Target: mRNA interferase MazF from Hyphomicrobiales.

Target sequence: MGRLEVRRGDVVLMVGPSDLGRPRPGIVVQADAFNDDLSTIFICPLTSDLQDQLPLRPIIEVTPDNGLRLTSQIMTDKMVALRRDRIRGVIGHVDADTAEHLDRALLVVLGLAR

Starting nanobody, numbered sequentially along the chain: ELQLVESGGGLVQAGGSLTVSCAASGRLSDLVDLGWSRQAPGKERELVAGIILDDFKEYADTVKGRFTISRDNAKNTLYLQMNSLKPEDTAMYYCAADREWGEGDEFDYWGQGTQVTVSG

Structure prediction before any mutation:
């Protein structure tokens, strides 16, 4: 009965702190180096209700390795810190292109972009 | 438009078992989120069991170990097997589904429900 291990860029099914227990996809954005030190994991939820929210909500398309069935947006504007028991499973991992776009979006939403 | 029709409800004695079914008018394999919710008179609707992306099943703590959700894609039917039934399981049971996951918590499609009554 080991602890679920996650890495930055994993696509997970997670239950948000205010959700009614329905798991939904999200992307782990916490740096791997902190996973043993922190009791929570930073995650950006996904939505398939696509809106014109660039650069805050980069598009993630279905790929063979990411576990998604629908083109989605990464909601960097709704990042949450979740306890590990709210992460129900790892369903995939983002590709390098998606990771690059996500990094840029995080810089923008956190006010770190020039 | 996706339609969901529940069946199989009825009266059962405490400790008994019952399976309710939900027939879908479209392919279940096209849906990303499937679930059963229940509502007793005067109470709020509560999620009982769900299947996400075919393989991930979740259960409310109140039914875990007693209820099993399953699906048959060939028959486009979702099932809820209910064992060790208790009077507090008495409720209208609703099938629900989404084709996509949005920002809200409510399912997009709902059936009309099937009544399960557990007598003590």
């Amino acid at each position: 009965m080991g602890r679920l291990e996650v890495r930055r860029g994993d696509v997970v099914l997670m239950v948000g702190p205010s959700d009614l227990g329905r798991p939904r996809p999200g992307i782990v954005v916490q740096a791997d180096a902190f996973n043993d030190d922190l009791s929570t994991i930073f995650i950006c939820p996904l939505t398939s209700d696509l809106q014109d929210q660039l650069p805050l909500r980069p598009i993630i398309e279905v790929t063979p390795d990411n576990g998604l069935r629908l083109t989605s947006q990464i909601m960097t504007d709704k990042m949450v810190a979740l306890r590990r028991d709210r992460i129900r499973g790892v369903i995939g991992h983002v590709d390098a292109d998606t990771a690059e776009h996500l990094d840029r979006a995080l810089l923008v939403v956190l006010g770190l972009a020039r | 438009e996706l339609q969901l029709v529940e069946s199989g409800g009825g009266l059962v004695q405490a400790g008994g078992s019952l399976t309710v079914s939900c027939a879908a008018s479209g392919r279940l394999s096209d849906l990303v989120d499937l679930g059963w919710s229940r509502q007793a008179p005067g109470k709020e609707r509560e999620l009982v069991a769900g299947i996400i992306l075919d393989d991930f099943k979740e259960y409310a703590d109140t039914v875990k170990g007693r209820f099993t959700i399953s699906r048959d894609n060939a028959k486009n039917t979702l099932y809820l097997q209910m064992n060790s039934l208790k009077p507090e399981d008495t409720a209208m049971y609703y099938c629900a589904a989404d084709r996509e996951w949005g920002e809200g918590d409510e399912f997009d499609y709902w059936g009309q429900g099937t009544q399960v009554t557990v007598s003590g």

Every structure and binding outcome here comes from a computed prediction of the interface, and none is measured.

## Candidate 1: G104N

What happens when G104N gives a glycine in the binder's CDR3 a small polar side chain?

The mutation is predicted to be harmless. G104 makes a backbone hydrogen bond to target R24, whereas the asparagine only grazes that residue. Losing the bond carries no evident cost, but nothing is gained, so the starting design remains the incumbent.

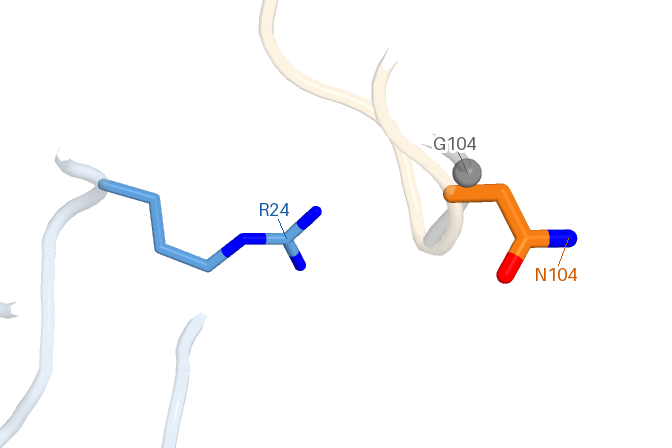
G104N beside target R24, with the old residue in gray, the new one in orange and the target in blue. Each close-up shows one of several predicted models, with close polar atoms joined by dashes; the discussion ignores those that don't recur across predictions.

## Candidate 2: E100R

How does the binder respond to E100R, a charge reversal in CDR3?

The predicted effect is positive. The glutamate only brushes target S48 and L70. Arginine rests against S48, hydrogen-bonds to its backbone and forms a salt bridge with target D49. A positive side chain probably suits this acidic spot on the target loop better than a negative one. E100R is carried forward.

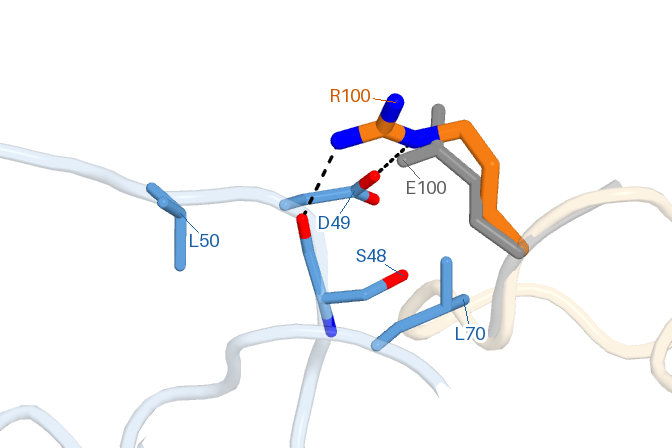
E100R with target S48, D49, L50 and L70.

## Candidate 3: D54G

What follows when D54G removes an acidic side chain from CDR2?

This is predicted to be harmful. D54 forms a salt bridge with target R69, which glycine can hardly reach, and the neighbouring binder L53 also loses its packing against R69. The missing charge and a looser loop may both contribute. The incumbent keeps D54.

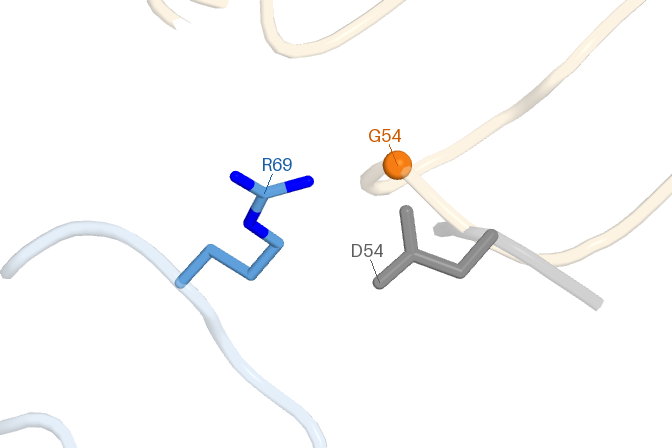
D54G next to target R69.

## Candidate 4: D54T

How does D54T fare, with a polar but uncharged residue in the same place?

Its predicted effect is negative. Threonine makes no lasting contact with the target, and a new contact between binder W101 and target L70 does not compensate. Both replacements at position 54 give up the salt bridge to target R69, which suggests that the charge is what matters. D54 stays.

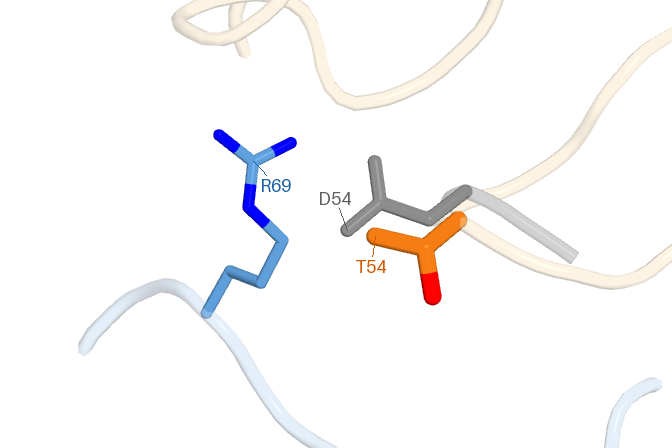
D54T next to target R69.

## Candidate 5: R100K

Does the choice of positive residue matter when R100K puts lysine into CDR3?

The swap is predicted to be harmless. Lysine loses arginine's packing and hydrogen bond with target S48, but it lies against target D49 and preserves the salt bridge. That points to the charge pairing as the likely source of the earlier gain. The incumbent retains arginine.

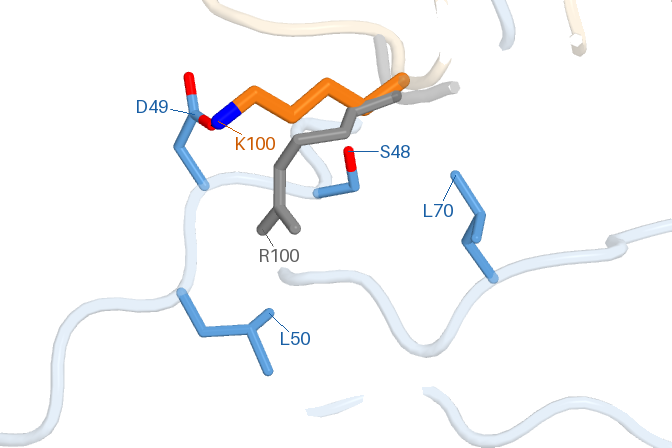
R100K with target S48, D49, L50 and L70.

## Candidate 6: L53F

What does L53F do by placing an aromatic ring in CDR2?

The mutation is predicted to be harmful. Leucine lies against target R69, while phenylalanine sits against target L13, P25 and I91 instead. Elsewhere, binder W101 gains contact with target L70, and binder D105 is no longer near the like charge of target D19. These changes look favourable, so the loss may come from leaving R69 or from accommodating a bulkier ring. L53 is kept.

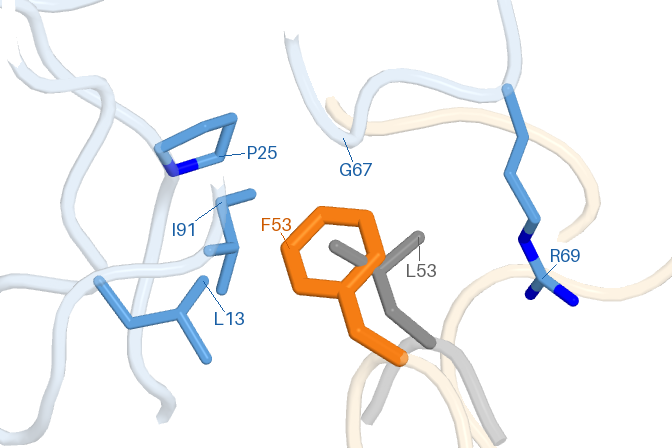
L53F among target L13, P25, G67, R69 and I91.

## Candidate 7: E58F

What comes of E58F, which trades an acid for an aromatic residue at the end of CDR2?

The predicted effect is neutral. Glutamate contacts target P23 and R88 and forms a salt bridge with the latter. Phenylalanine leans on target R22 and P23, while binder R100 and D105 gain packing against target D49 and L20, respectively. The added packing may offset the lost salt bridge. The incumbent is unchanged.

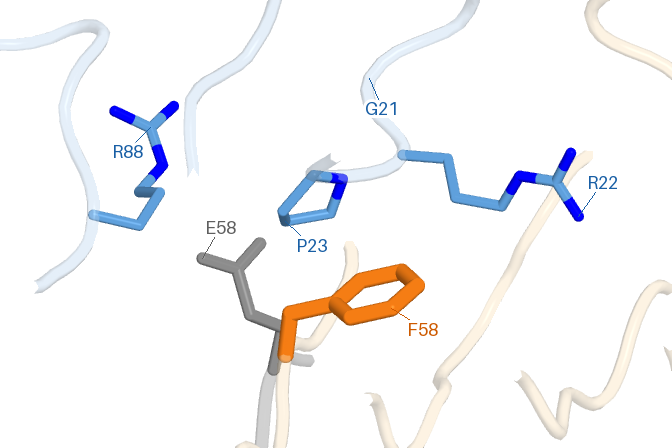
E58F with target G21, R22, P23 and R88.

## Candidate 8: E106S

Does anything change when E106S replaces a CDR3 glutamate with serine?

This mutation is predicted to be harmless. Both residues only skim target R22, so the glutamate has no salt bridge to lose. The position appears to contribute little to the interface, and the incumbent stands.

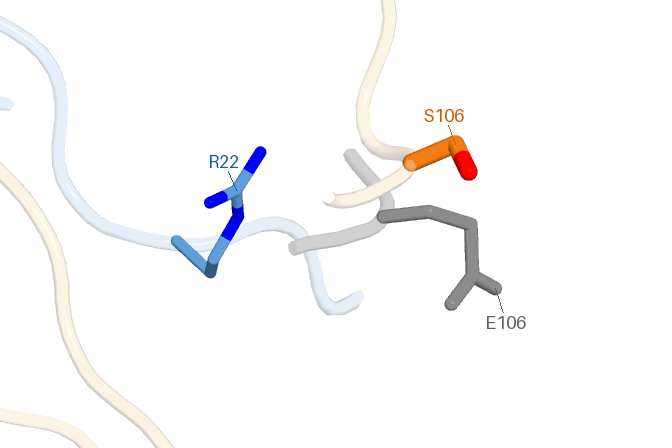
E106S near target R22.

## Candidate 9: L53S

How does CDR2 take to L53S, which makes this side chain small and polar?

Here the predicted effect is negative. Serine hydrogen-bonds to the backbone of target G67 and makes a backbone hydrogen bond to target R69, but leucine's packing against R69 is gone. Phenylalanine loses that packing too, so a medium-sized aliphatic side chain may fit here better than either a ring or a hydrogen-bonding group. The leucine remains.

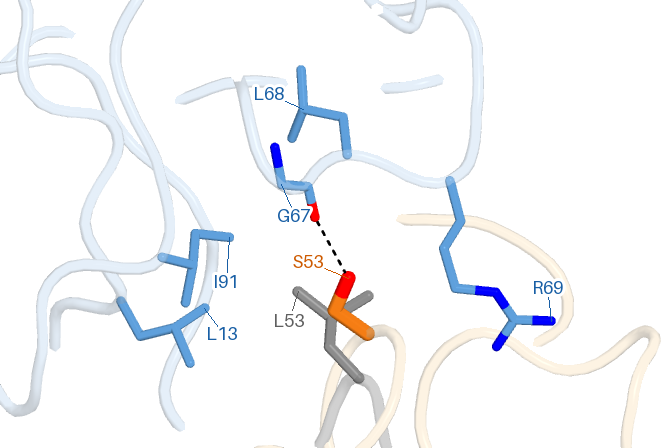
L53S among target L13, G67, L68, R69 and I91.

## Candidate 10: G104Q

What is the effect of G104Q, a longer amide at this CDR3 position?

Like asparagine, glutamine is predicted to be harmless. It gives up glycine's backbone hydrogen bond to target R24 and has only marginal contact with target R22 and R24. Next door, binder D105 exchanges a backbone hydrogen bond to R22 for a salt bridge. Glycine seems dispensable here, though the incumbent keeps it.

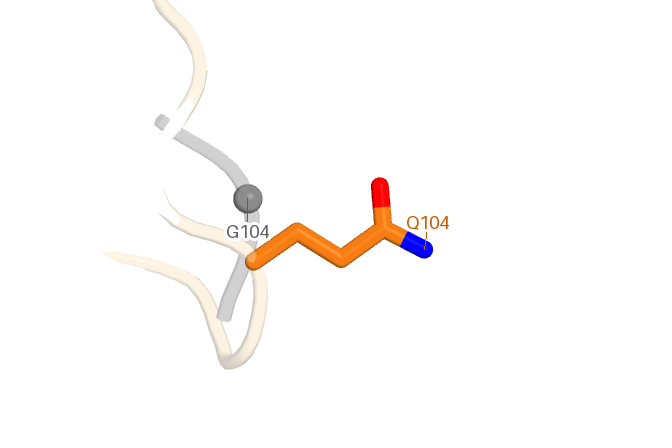
G104Q, with no target residue near enough to be shown.

## Candidate 11: F107I

What happens when F107I replaces a ring late in CDR3 with a branched aliphatic side chain?

The mutation is predicted to be helpful. Phenylalanine rests against target R22, whereas isoleucine only grazes it in this candidate, and binder D105 loses its backbone hydrogen bond to the same arginine. These reduced contacts do not explain the gain. F107I joins E100R in the incumbent.

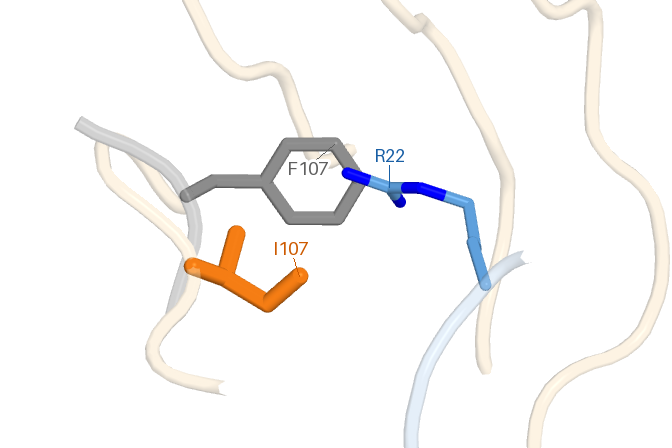
F107I beside target R22.

## Candidate 12: I52V

Does it matter if I52V trims a carbon from a CDR2 side chain?

The predicted effect is neutral. Valine sits against target L13 and P23 just as isoleucine does, so this hydrophobic patch seems to accept either branched residue. The incumbent continues with I52.

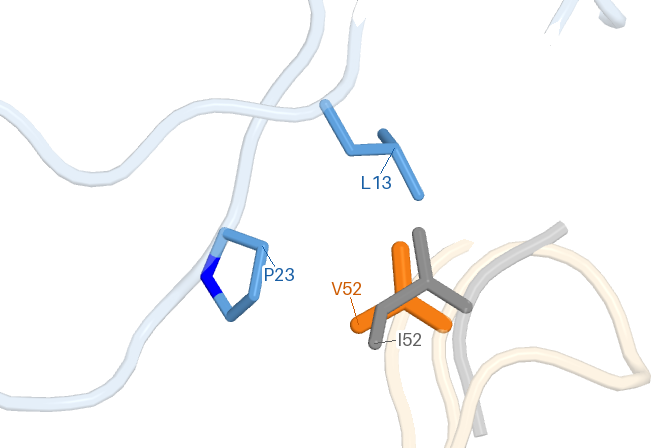
I52V with target L13 and P23.

## Candidate 13: G35E

How does the design fare when G35E adds an acid at the end of CDR1?

The change is predicted to be harmful. Like glycine, glutamate has only slight contact with target R22 and forms no salt bridge. Meanwhile, L47 in the binder's framework loses its packing against R22. The larger side chain may crowd this region while leaving its charge unpaired. G35 is retained.

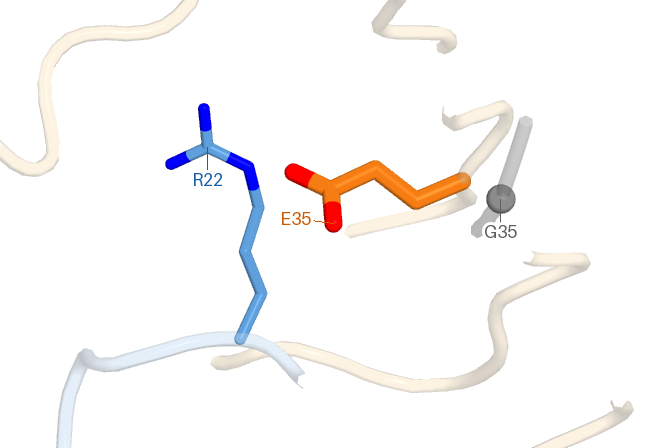
G35E near target R22.

## Candidate 14: L34W

What results from L34W, which brings a large aromatic residue into CDR1?

Its predicted effect is positive. Leucine scarcely reaches target R22, and tryptophan has no consistent target contact, so the interface offers no direct explanation. The ring might support the loops from within the nanobody, but that is conjecture. L34W is carried forward with E100R and F107I.

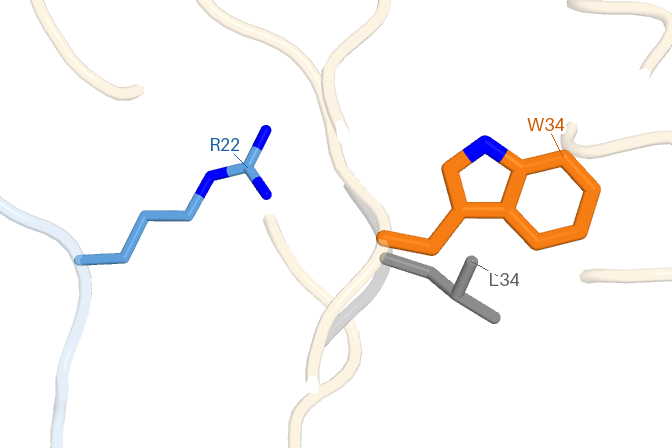
L34W with target R22.

## Candidate 15: D33A

What does D33A do by cutting a CDR1 aspartate back to alanine?

This is predicted to be helpful. Aspartate packs against target R22 and forms a salt bridge with it, while alanine makes only glancing contact. However, binder D98 and W101 now pack against R22, and binder D105 gains a salt bridge with target R24. The smaller residue may let CDR3 settle around these arginines, outweighing the lost pair. D33A enters the incumbent.

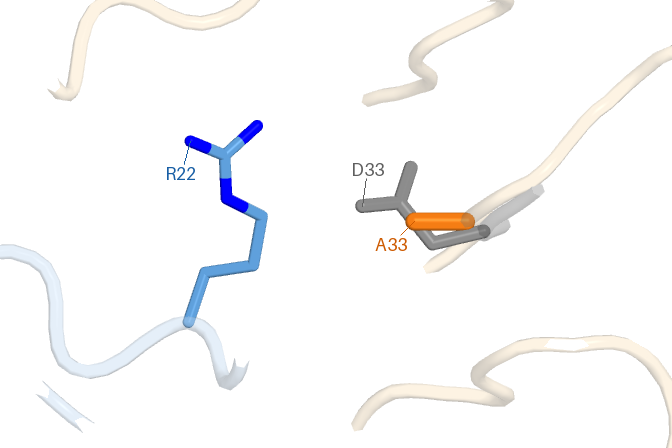
D33A beside target R22.

## Candidate 16: G102S

How does G102S, a small polar addition in the middle of CDR3, affect the design?

The mutation is predicted to be harmless. Serine preserves glycine's backbone hydrogen bond to target R24. Binder E103 gains backbone hydrogen bonds to target T47 and D49 and packs against target K78, while binder D98 loses its packing against target R22. The rearrangement brings no net advantage, and G102 stays.

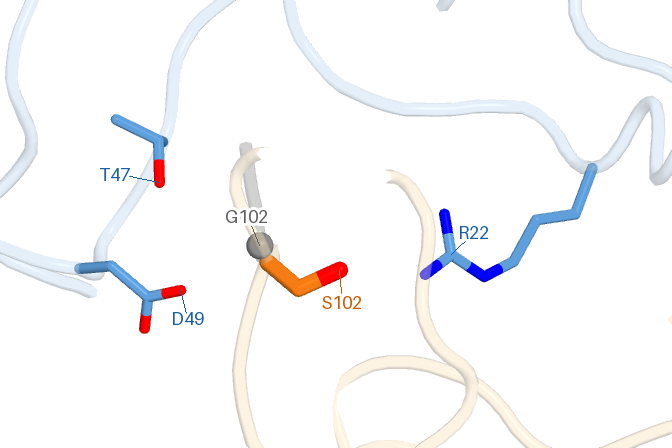
G102S with target R22, T47 and D49.

## The resulting design

The best design carries D33A, L34W, E100R and F107I. It is predicted to be far better than the starting nanobody, and its interface is modelled with confidence.

Final sequence: ELQLVESGGGLVQAGGSLTVSCAASGRLSDLVAWGWSRQAPGKERELVAGIILDDFKEYADTVKGRFTISRDNAKNTLYLQMNSLKPEDTAMYYCAADRRWGEGDEIDYWGQGTQVTVSG

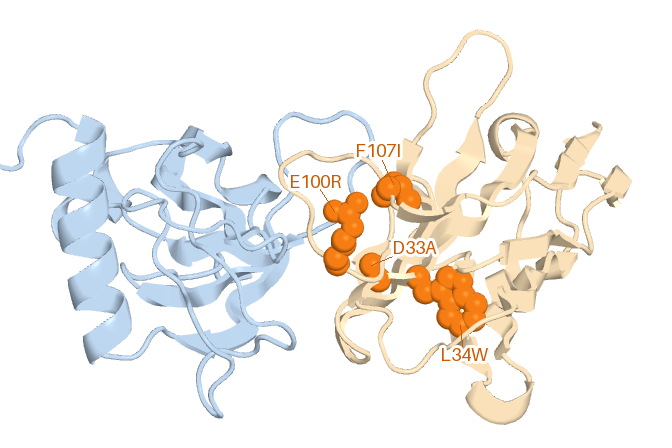
The final complex, with the target in pale blue, the binder in pale orange and the side chains of D33A, L34W, E100R and F107I as orange spheres.

## What this target wants from a binder

The predictions favour charges placed where they can pair. Binder position 54 does best with aspartate facing target R69, and position 100 with arginine or lysine facing target D49. In CDR2 they also favour leucine at 53, although its packing against R69 is not evident in the final model, and either isoleucine or valine at 52 against target L13 and P23.

CDR3 carries much of the modelled interface. Binder D98 pairs with target R22, binder D105 with target R24, and binder E103 with target R57 and K78. Binder W101 lies against target R22, R24 and P25 and makes backbone hydrogen bonds to target T47 and S48. Outside CDR3, binder V32 meets target L70, and binder F56 meets target L13 and R88. None of these positions is mutated here, so their importance is inferred from contacts alone.

Near target R22, the predictions favour small residues at binder positions 33 and 35, tryptophan at 34, and isoleucine at 107, which does pack against R22 in the final model. Binder positions 58, 102, 104 and 106 tolerate the replacements tried.

The predictions argue against removing the acid at 54, putting phenylalanine or serine at 53, or adding glutamate at 35. They also caution against judging a mutation by its own contacts: D33A gives up a salt bridge and is still predicted to be helpful.